How does a small protein grip a surface where greasy and charged side chains lie close together? It has to cover the hydrophobic groups while leaving polar ones a partner or access to water. That is the problem posed by this site, formed from the strands, loops and helix of a SpoVG family protein from an Elusimicrobiota bacterium.

The target sequence is: MERQKDMLGLETKVRVLREPMAFGSAHLLGFAELVIGGAFVIRDIRILKVGKDGGEAVFVAFPSRRWNGKGEEKKFYDVAFPITAESYRLATASILKAFEEAGAKA

The starting minibinder, 74 residues long, is: QPSAAYREILAFFRESLRRSGDFPGIRRRADDHAERVIRRLGLEPLSLSGNVIIWRDRRGRIHYFNFAQALDEQ

Backbone model:
Amino acid sequence: MERQKDMLGLETKVRVLREPMAFGSAHLLGFAELVIGGAFVIRDIRILKVGKDGGEAVFVAFPSRRWNGKGEEKKFYDVAFPITAESYRLATASILKAFEEAGAKA
Amino acid sequence: QPSAAYREILAFFRESLRRSGDFPGIRRRADDHAERVIRRLGLEPLSLSGNVIIWRDRRGRIHYFNFAQALDEQ
Repeated sequence: MERQKDMLGLETKVRVLREPMAFGSAHLLGFAELVIGGAFVIRDIRILKVGKDGGEAVFVAFPSRRWNGKGEEKKFYDVAFPITAESYRLATASILKAFEEAGAKA
Repeated sequence: QPSAAYREILAFFRESLRRSGDFPGIRRRADDHAERVIRRLGLEPLSLSGNVIIWRDRRGRIHYFNFAQALDEQ
């Protein structure tokens, strides 16, 4: 039986937290690792949930770095992420699908 | 119903994507634009990261804009 891979050869592993954890203005639901072409791995990808009053959404947060410069704003810049719109969509969809499947077995 | 801030942020992102294929550059410009919109409308920014923009409106409600989700809604 075949197992289809997307064009990037992406493989995902997801770890669902037993309990959501407060994470700034969001809740952390889990972590993901993304293996690219069997050769590179991006770790520390977070799966987050926001809001109930403005709606709820679960989304993928790629690794980012906090920057505090002149202006004193809390800004985060991605340090490892898909750099095309298509790859970004495919990677986030793959991670969210794995997250849903893992949560369904909880 | 999408908020005024959400609509402005989405419109800028979509127009930028239409005019350019430089996705990392578009995201950076979209983050900067989103911050300007949120502050101009007197809303409270809670996260201005390149993955997701989160803000609080004047009634205390939490809103978000997620680039991956916006790509799927095209």

All structures and effects on binding here are predictions, not measurements, and may be mistaken. Each round mutates the parent sequence, meaning the best design so far, and is judged against it.

What happens when the binder takes S49F, A68W and L71V together? Ser49, in its first strand, rests on target Phe76, while in its third helix Ala68 meets target Tyr88 and Thr92, and Leu71 meets target Ala85. The variant is expected to be a weaker binder. It has no reliable modelled position on the target. Tryptophan may be too bulky for alanine's place, but the three effects cannot be separated.

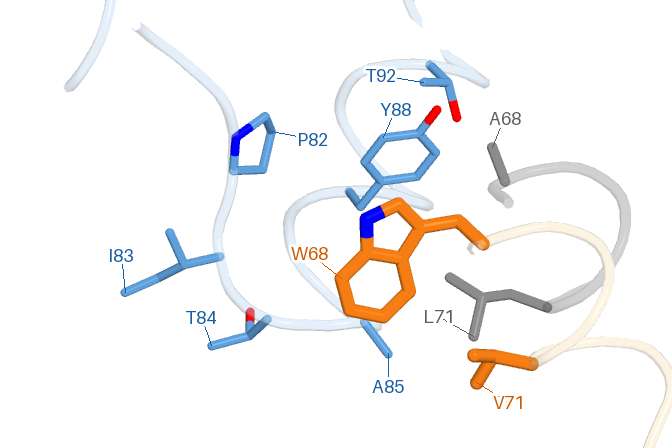
A68W and L71V near target Ala85, Tyr88 and Thr92, with old side chains gray, new ones orange and target residues blue. Each close-up shows one of several predicted models, with close polar atoms joined by dashes; the description keeps to bonds found in a majority of the models.

What about E35D, which shortens an acid in the binder's second helix that forms a salt bridge with target Lys75? This mutation is expected to help, and it enters the parent sequence. Asp35 hardly reaches the lysine, but binder Asp31 takes over the bridge. Binder Leu48 settles against target Phe23 and Ala26, while binder Asn51 loses a hydrogen bond to the backbone of target Phe62. The benefit may come from this wider rearrangement.

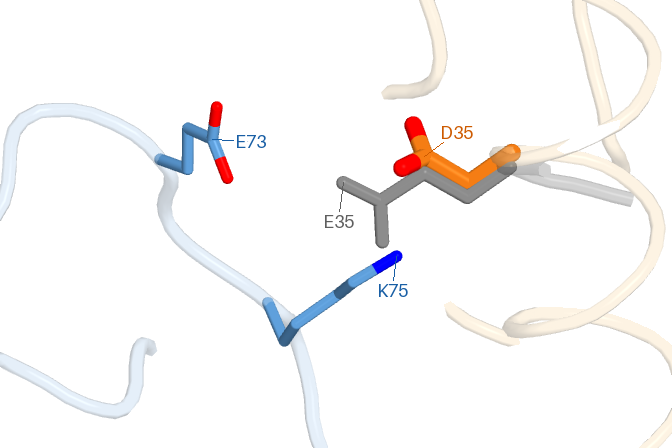
E35D beside target Glu73 and Lys75.

How does L48M fare, given that this first-strand leucine now lies against target Phe23, Gly24 and Ala26? A far weaker binder is expected, so leucine stays. No dependable bound structure emerges. Methionine is also hydrophobic, which suggests that leucine's branched shape matters.

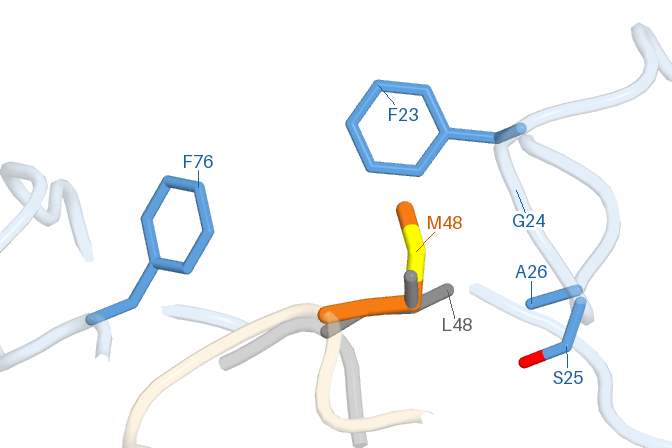
L48M among target Phe23, Gly24, Ala26 and Phe76.

And the same exchange in the third helix, L71M, where leucine touches target Ala85? It is expected to hurt badly. The binder cannot be placed with confidence, though one possibility is that the more flexible chain sits less securely against the target's helix.

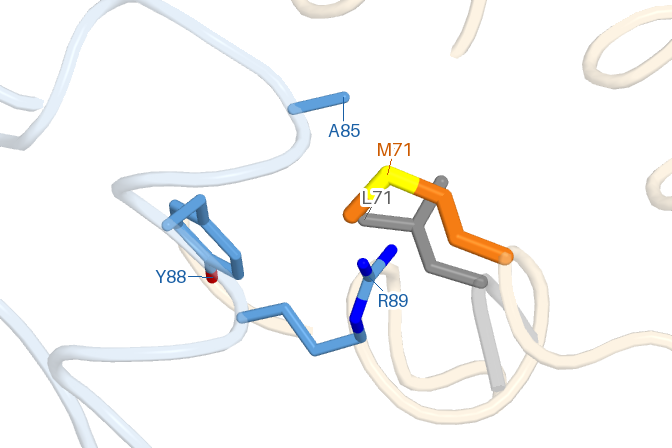
L71M facing target Ala85, Tyr88 and Arg89.

What does V52Y do, putting an aromatic ring where a second-strand valine contacts target Phe59? The result is expected to be a stronger binder and becomes the parent sequence. Tyr52 keeps that contact and also reaches target Leu48. The binder's own Leu48 trades target Phe23 and Ala26 for a backbone hydrogen bond with target Lys74, and the bridge to target Lys75 returns from binder Asp31 to Asp35. Both the added packing and the backbone pairing could contribute.

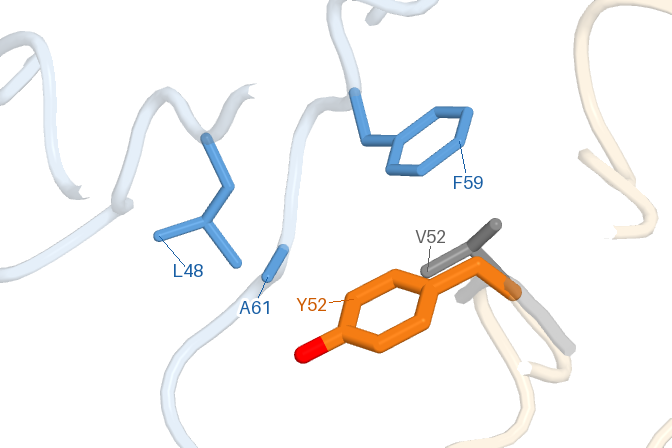
V52Y with target Leu48, Phe59 and Ala61.

What follows from Y64L, which removes a third-strand ring lying across target Val50, Ala57 and Phe59? In this parent sequence, it is expected to hurt greatly and is set aside. The modelled complex is too uncertain to show new contacts. Perhaps leucine, with these particular neighbours, covers the hydrophobic patch less well.

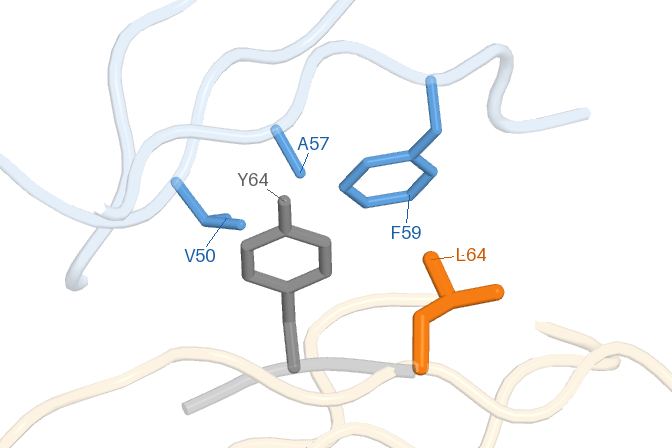
Y64L over target Val50, Ala57 and Phe59.

How do N51H, N66Q and L71Q act in combination? The binder's loop residue Asn51 touches target Ala61 and hydrogen-bonds to target Asp78 and Tyr88. Its Asn66 lies on target Phe59, and its Leu71 on target Ala85 and Arg89. This variant is expected to be a much weaker binder, and its placement is unresolved. Histidine may miss asparagine's hydrogen-bond geometry, and glutamine makes position 71 polar, but no single mutation can be blamed.

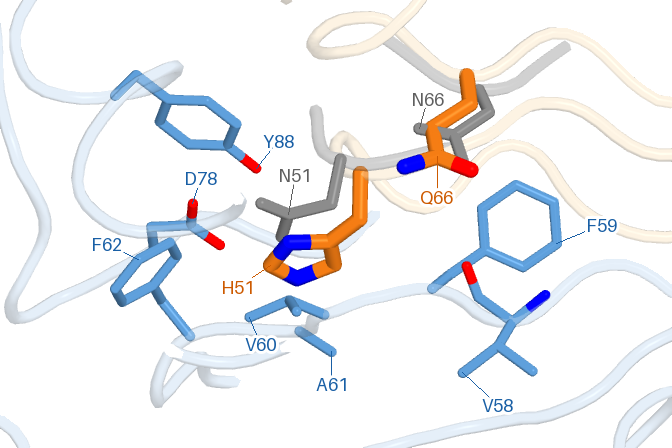
N51H and N66Q near target Phe59, Ala61, Asp78 and Tyr88.

What comes of P24L, at a second-helix proline nestled against target Phe81 and Ile83? The prediction is a far weaker binder. Yet leucine touches the same residues, and binder Asn51 even gains packing and a hydrogen bond with target Phe62, so the contacts do not explain the result. Proline's rigid ring may help shape the start of this helix.

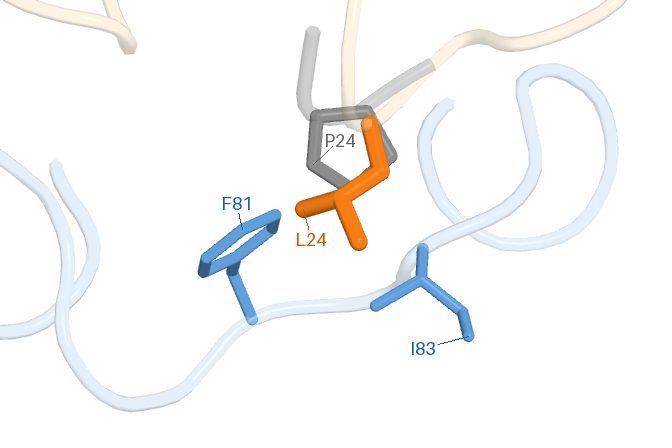
P24L against target Phe81 and Ile83.

Further along that helix, what is the effect of R28M, where arginine leans on target Trp67? It is expected to hurt severely, with no trustworthy complex to inspect. Methionine keeps a long chain but lacks the flat, positive tip that can interact favorably with an aromatic ring, which may be the cost.

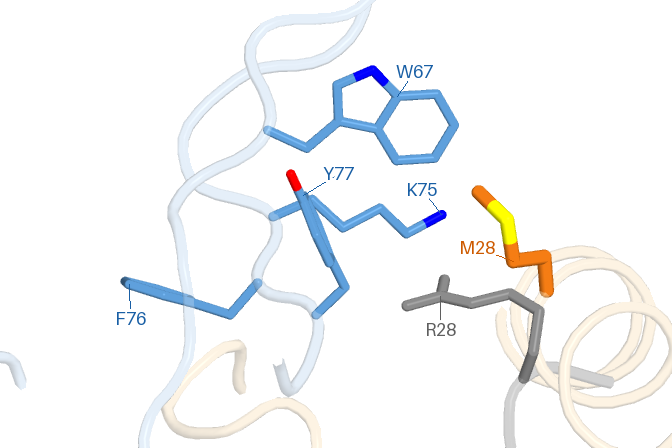
R28M near target Trp67, Lys75, Phe76 and Tyr77.

Binder Phe23, also in the second helix, spreads across target Ile83, Thr84, Ala85 and Tyr88, so what should we expect from F23I? A much weaker binder is predicted. Where it would sit is unclear, but a short, branched side chain probably cannot reproduce the ring's broad coverage.

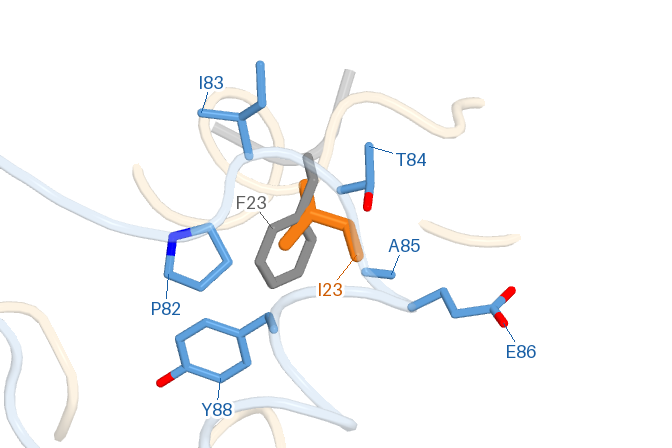
F23I laid onto the earlier design's pose, near target Ile83, Thr84, Ala85 and Tyr88.

What if F23D, Y64R and N66L arrive together? Binder Phe23 covers that same patch, Tyr64 contacts target Val50, Ala57 and Phe59, and binder Asn66 also meets Phe59. The combination is expected to hurt greatly and yields no convincing bound arrangement. Charges are costly to strip of water, so placing them on largely hydrophobic surfaces is a plausible cause, though the individual shares are unknown.

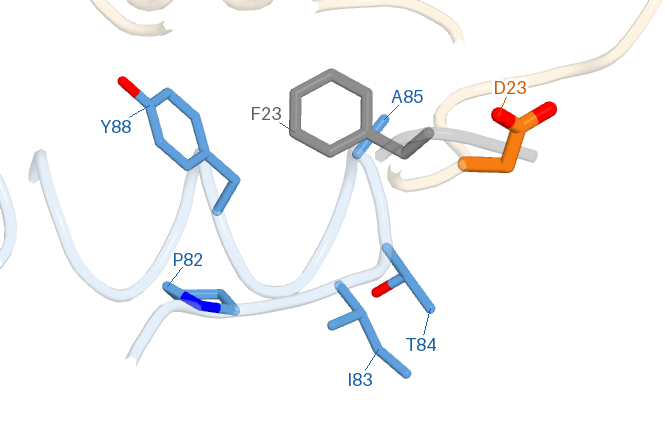
F23D laid onto the earlier design's pose, beside target Ile83, Ala85 and Tyr88.

Where do R27M, I54T and A68N lead? Binder Arg27 forms a salt bridge with target Asp78 and touches Phe81, binder Ile54 rests on target Val50, and binder Ala68 faces target Tyr88 and Thr92. The variant is expected to be a far weaker binder. Met27 keeps Phe81 but loses the bridge, Thr54 exchanges its packing for a hydrogen bond to target Ser25, and Asn68 retains only Thr92. Binder Ser49 regains target Phe76, while binder Tyr64 and Asp72 part from target Phe59 and Arg89, respectively. The lost charge pairing and packing together probably outweigh the gains.

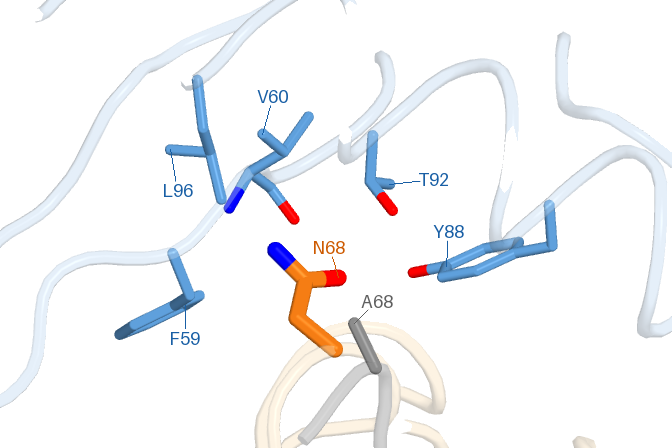
A68N near target Tyr88, Thr92 and Leu96.

What of D31V, Y52V and Y64L as a set? In the binder's second helix, Asp31 only grazes target Phe76. Binder Tyr52 contacts target Leu48 and Phe59, and binder Tyr64 contacts target Val50, Ala57 and Phe59. Together the mutations are expected to help, and all three pass into the parent sequence. Val31 lies against target Lys75, while Val52 and Leu64 keep only Phe59, which binder Ile54 now reaches and binder Asn66 leaves. Val31 may suit lysine's hydrocarbon stem, and the smaller strand residues may fit better together. None earns separate credit, but since Y64L alone is expected to hurt greatly, its surroundings appear to matter.

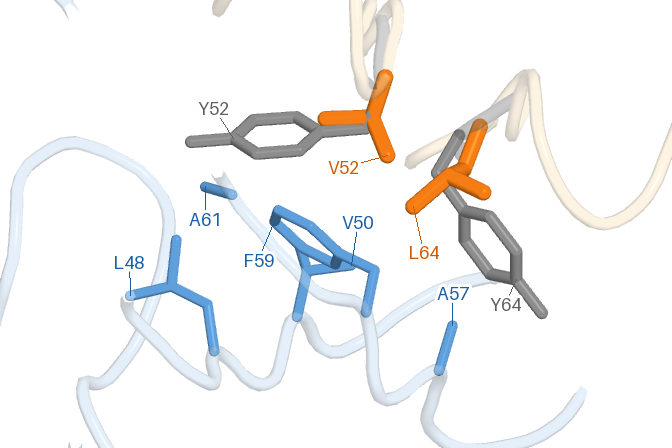
Y64L and Y52V with target Leu48, Val50, Ala57 and Phe59.

How does L48V play out, now that binder Leu48 pairs its backbone with target Lys74 and Phe76 and lies against Lys75? It is expected to give a weaker binder. Valine preserves all these contacts, so they offer no explanation, although its shorter side chain may fill the space less well.

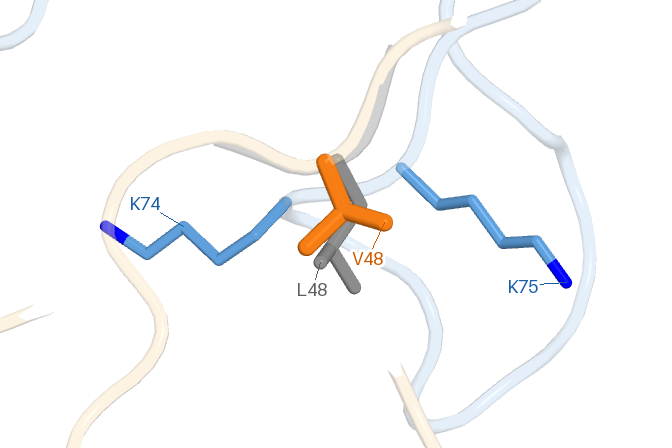
L48V beside target Lys74 and Lys75.

What do V31D, S47D and N51V bring? Binder Val31 touches target Lys75, and the first strand's Ser47 just brushes target Ser25, Lys74 and Phe76. Binder Asn51 still meets target Ala61 and hydrogen-bonds to Asp78 and Tyr88. The set is expected to hurt badly, leaving the bound geometry uncertain. Valine's side chain cannot make those hydrogen bonds, though either new acid could also be responsible.

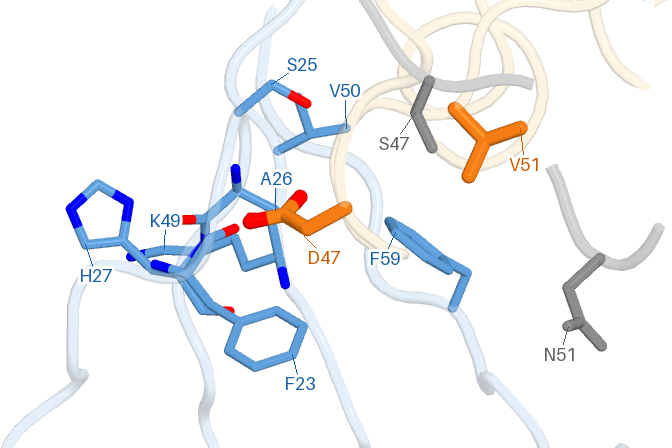
N51V and S47D laid onto the earlier design's pose, with target Ser25, Lys49, Val50 and Phe59.

And N51Y by itself, exchanging that amide by target Ala61, Asp78 and Tyr88 for a ring with a hydroxyl? A weaker binder is expected. Tyr51 lies against target Phe59, Ala61 and Asp78, but the hydrogen bonds disappear. Extra packing apparently does not repay the loss of well-placed polar interactions.

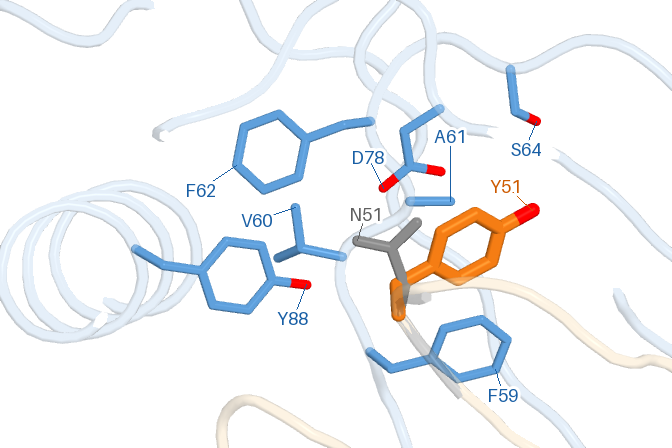
N51Y among target Phe59, Ala61, Asp78 and Tyr88.

The best design overall comes from the round combining D31V, Y52V and Y64L. It differs from the start by D31V, E35D and Y64L, since position 52 is back to valine. Its interface is confidently modelled, and it is expected to be a far stronger binder than the starting design.

Its sequence is: QPSAAYREILAFFRESLRRSGDFPGIRRRAVDHADRVIRRLGLEPLSLSGNVIIWRDRRGRIHLFNFAQALDEQ

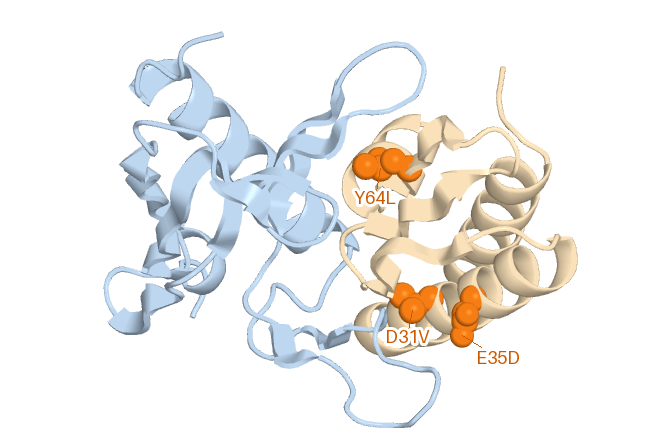
The final complex, with the target pale blue, the binder pale orange and side chains that differ from the start as orange spheres.

So what does this target want? In the binder's second helix, the predictions favor an aromatic Phe23 over target Ile83 to Ala85 and Tyr88, a proline at 24 against target Phe81, and an arginine at 28. In its first strand, they favor leucine at 48, with the backbone paired to target Lys74 and Phe76. Target Phe59 suits a hydrophobic cluster at binder positions 52, 54 and 64, with sizes chosen together. Against the target's helix, leucine is preferred at binder position 71, and probably a small residue at 68, although that position changes only alongside others.

Among the polar contacts, the predictions favor a compact amide at binder position 51, bonded to target Asp78 and Tyr88, probably supported by the salt bridge from binder Arg27 to Asp78. The best model also meets target Lys75 with binder Val31 and Asp32, and target Arg89 with binder Asp72. The predictions argue against putting charges on the hydrophobic patches, trading the hydrogen bonds of Asn51 for bulk, or assuming that one hydrophobic side chain can stand in for another.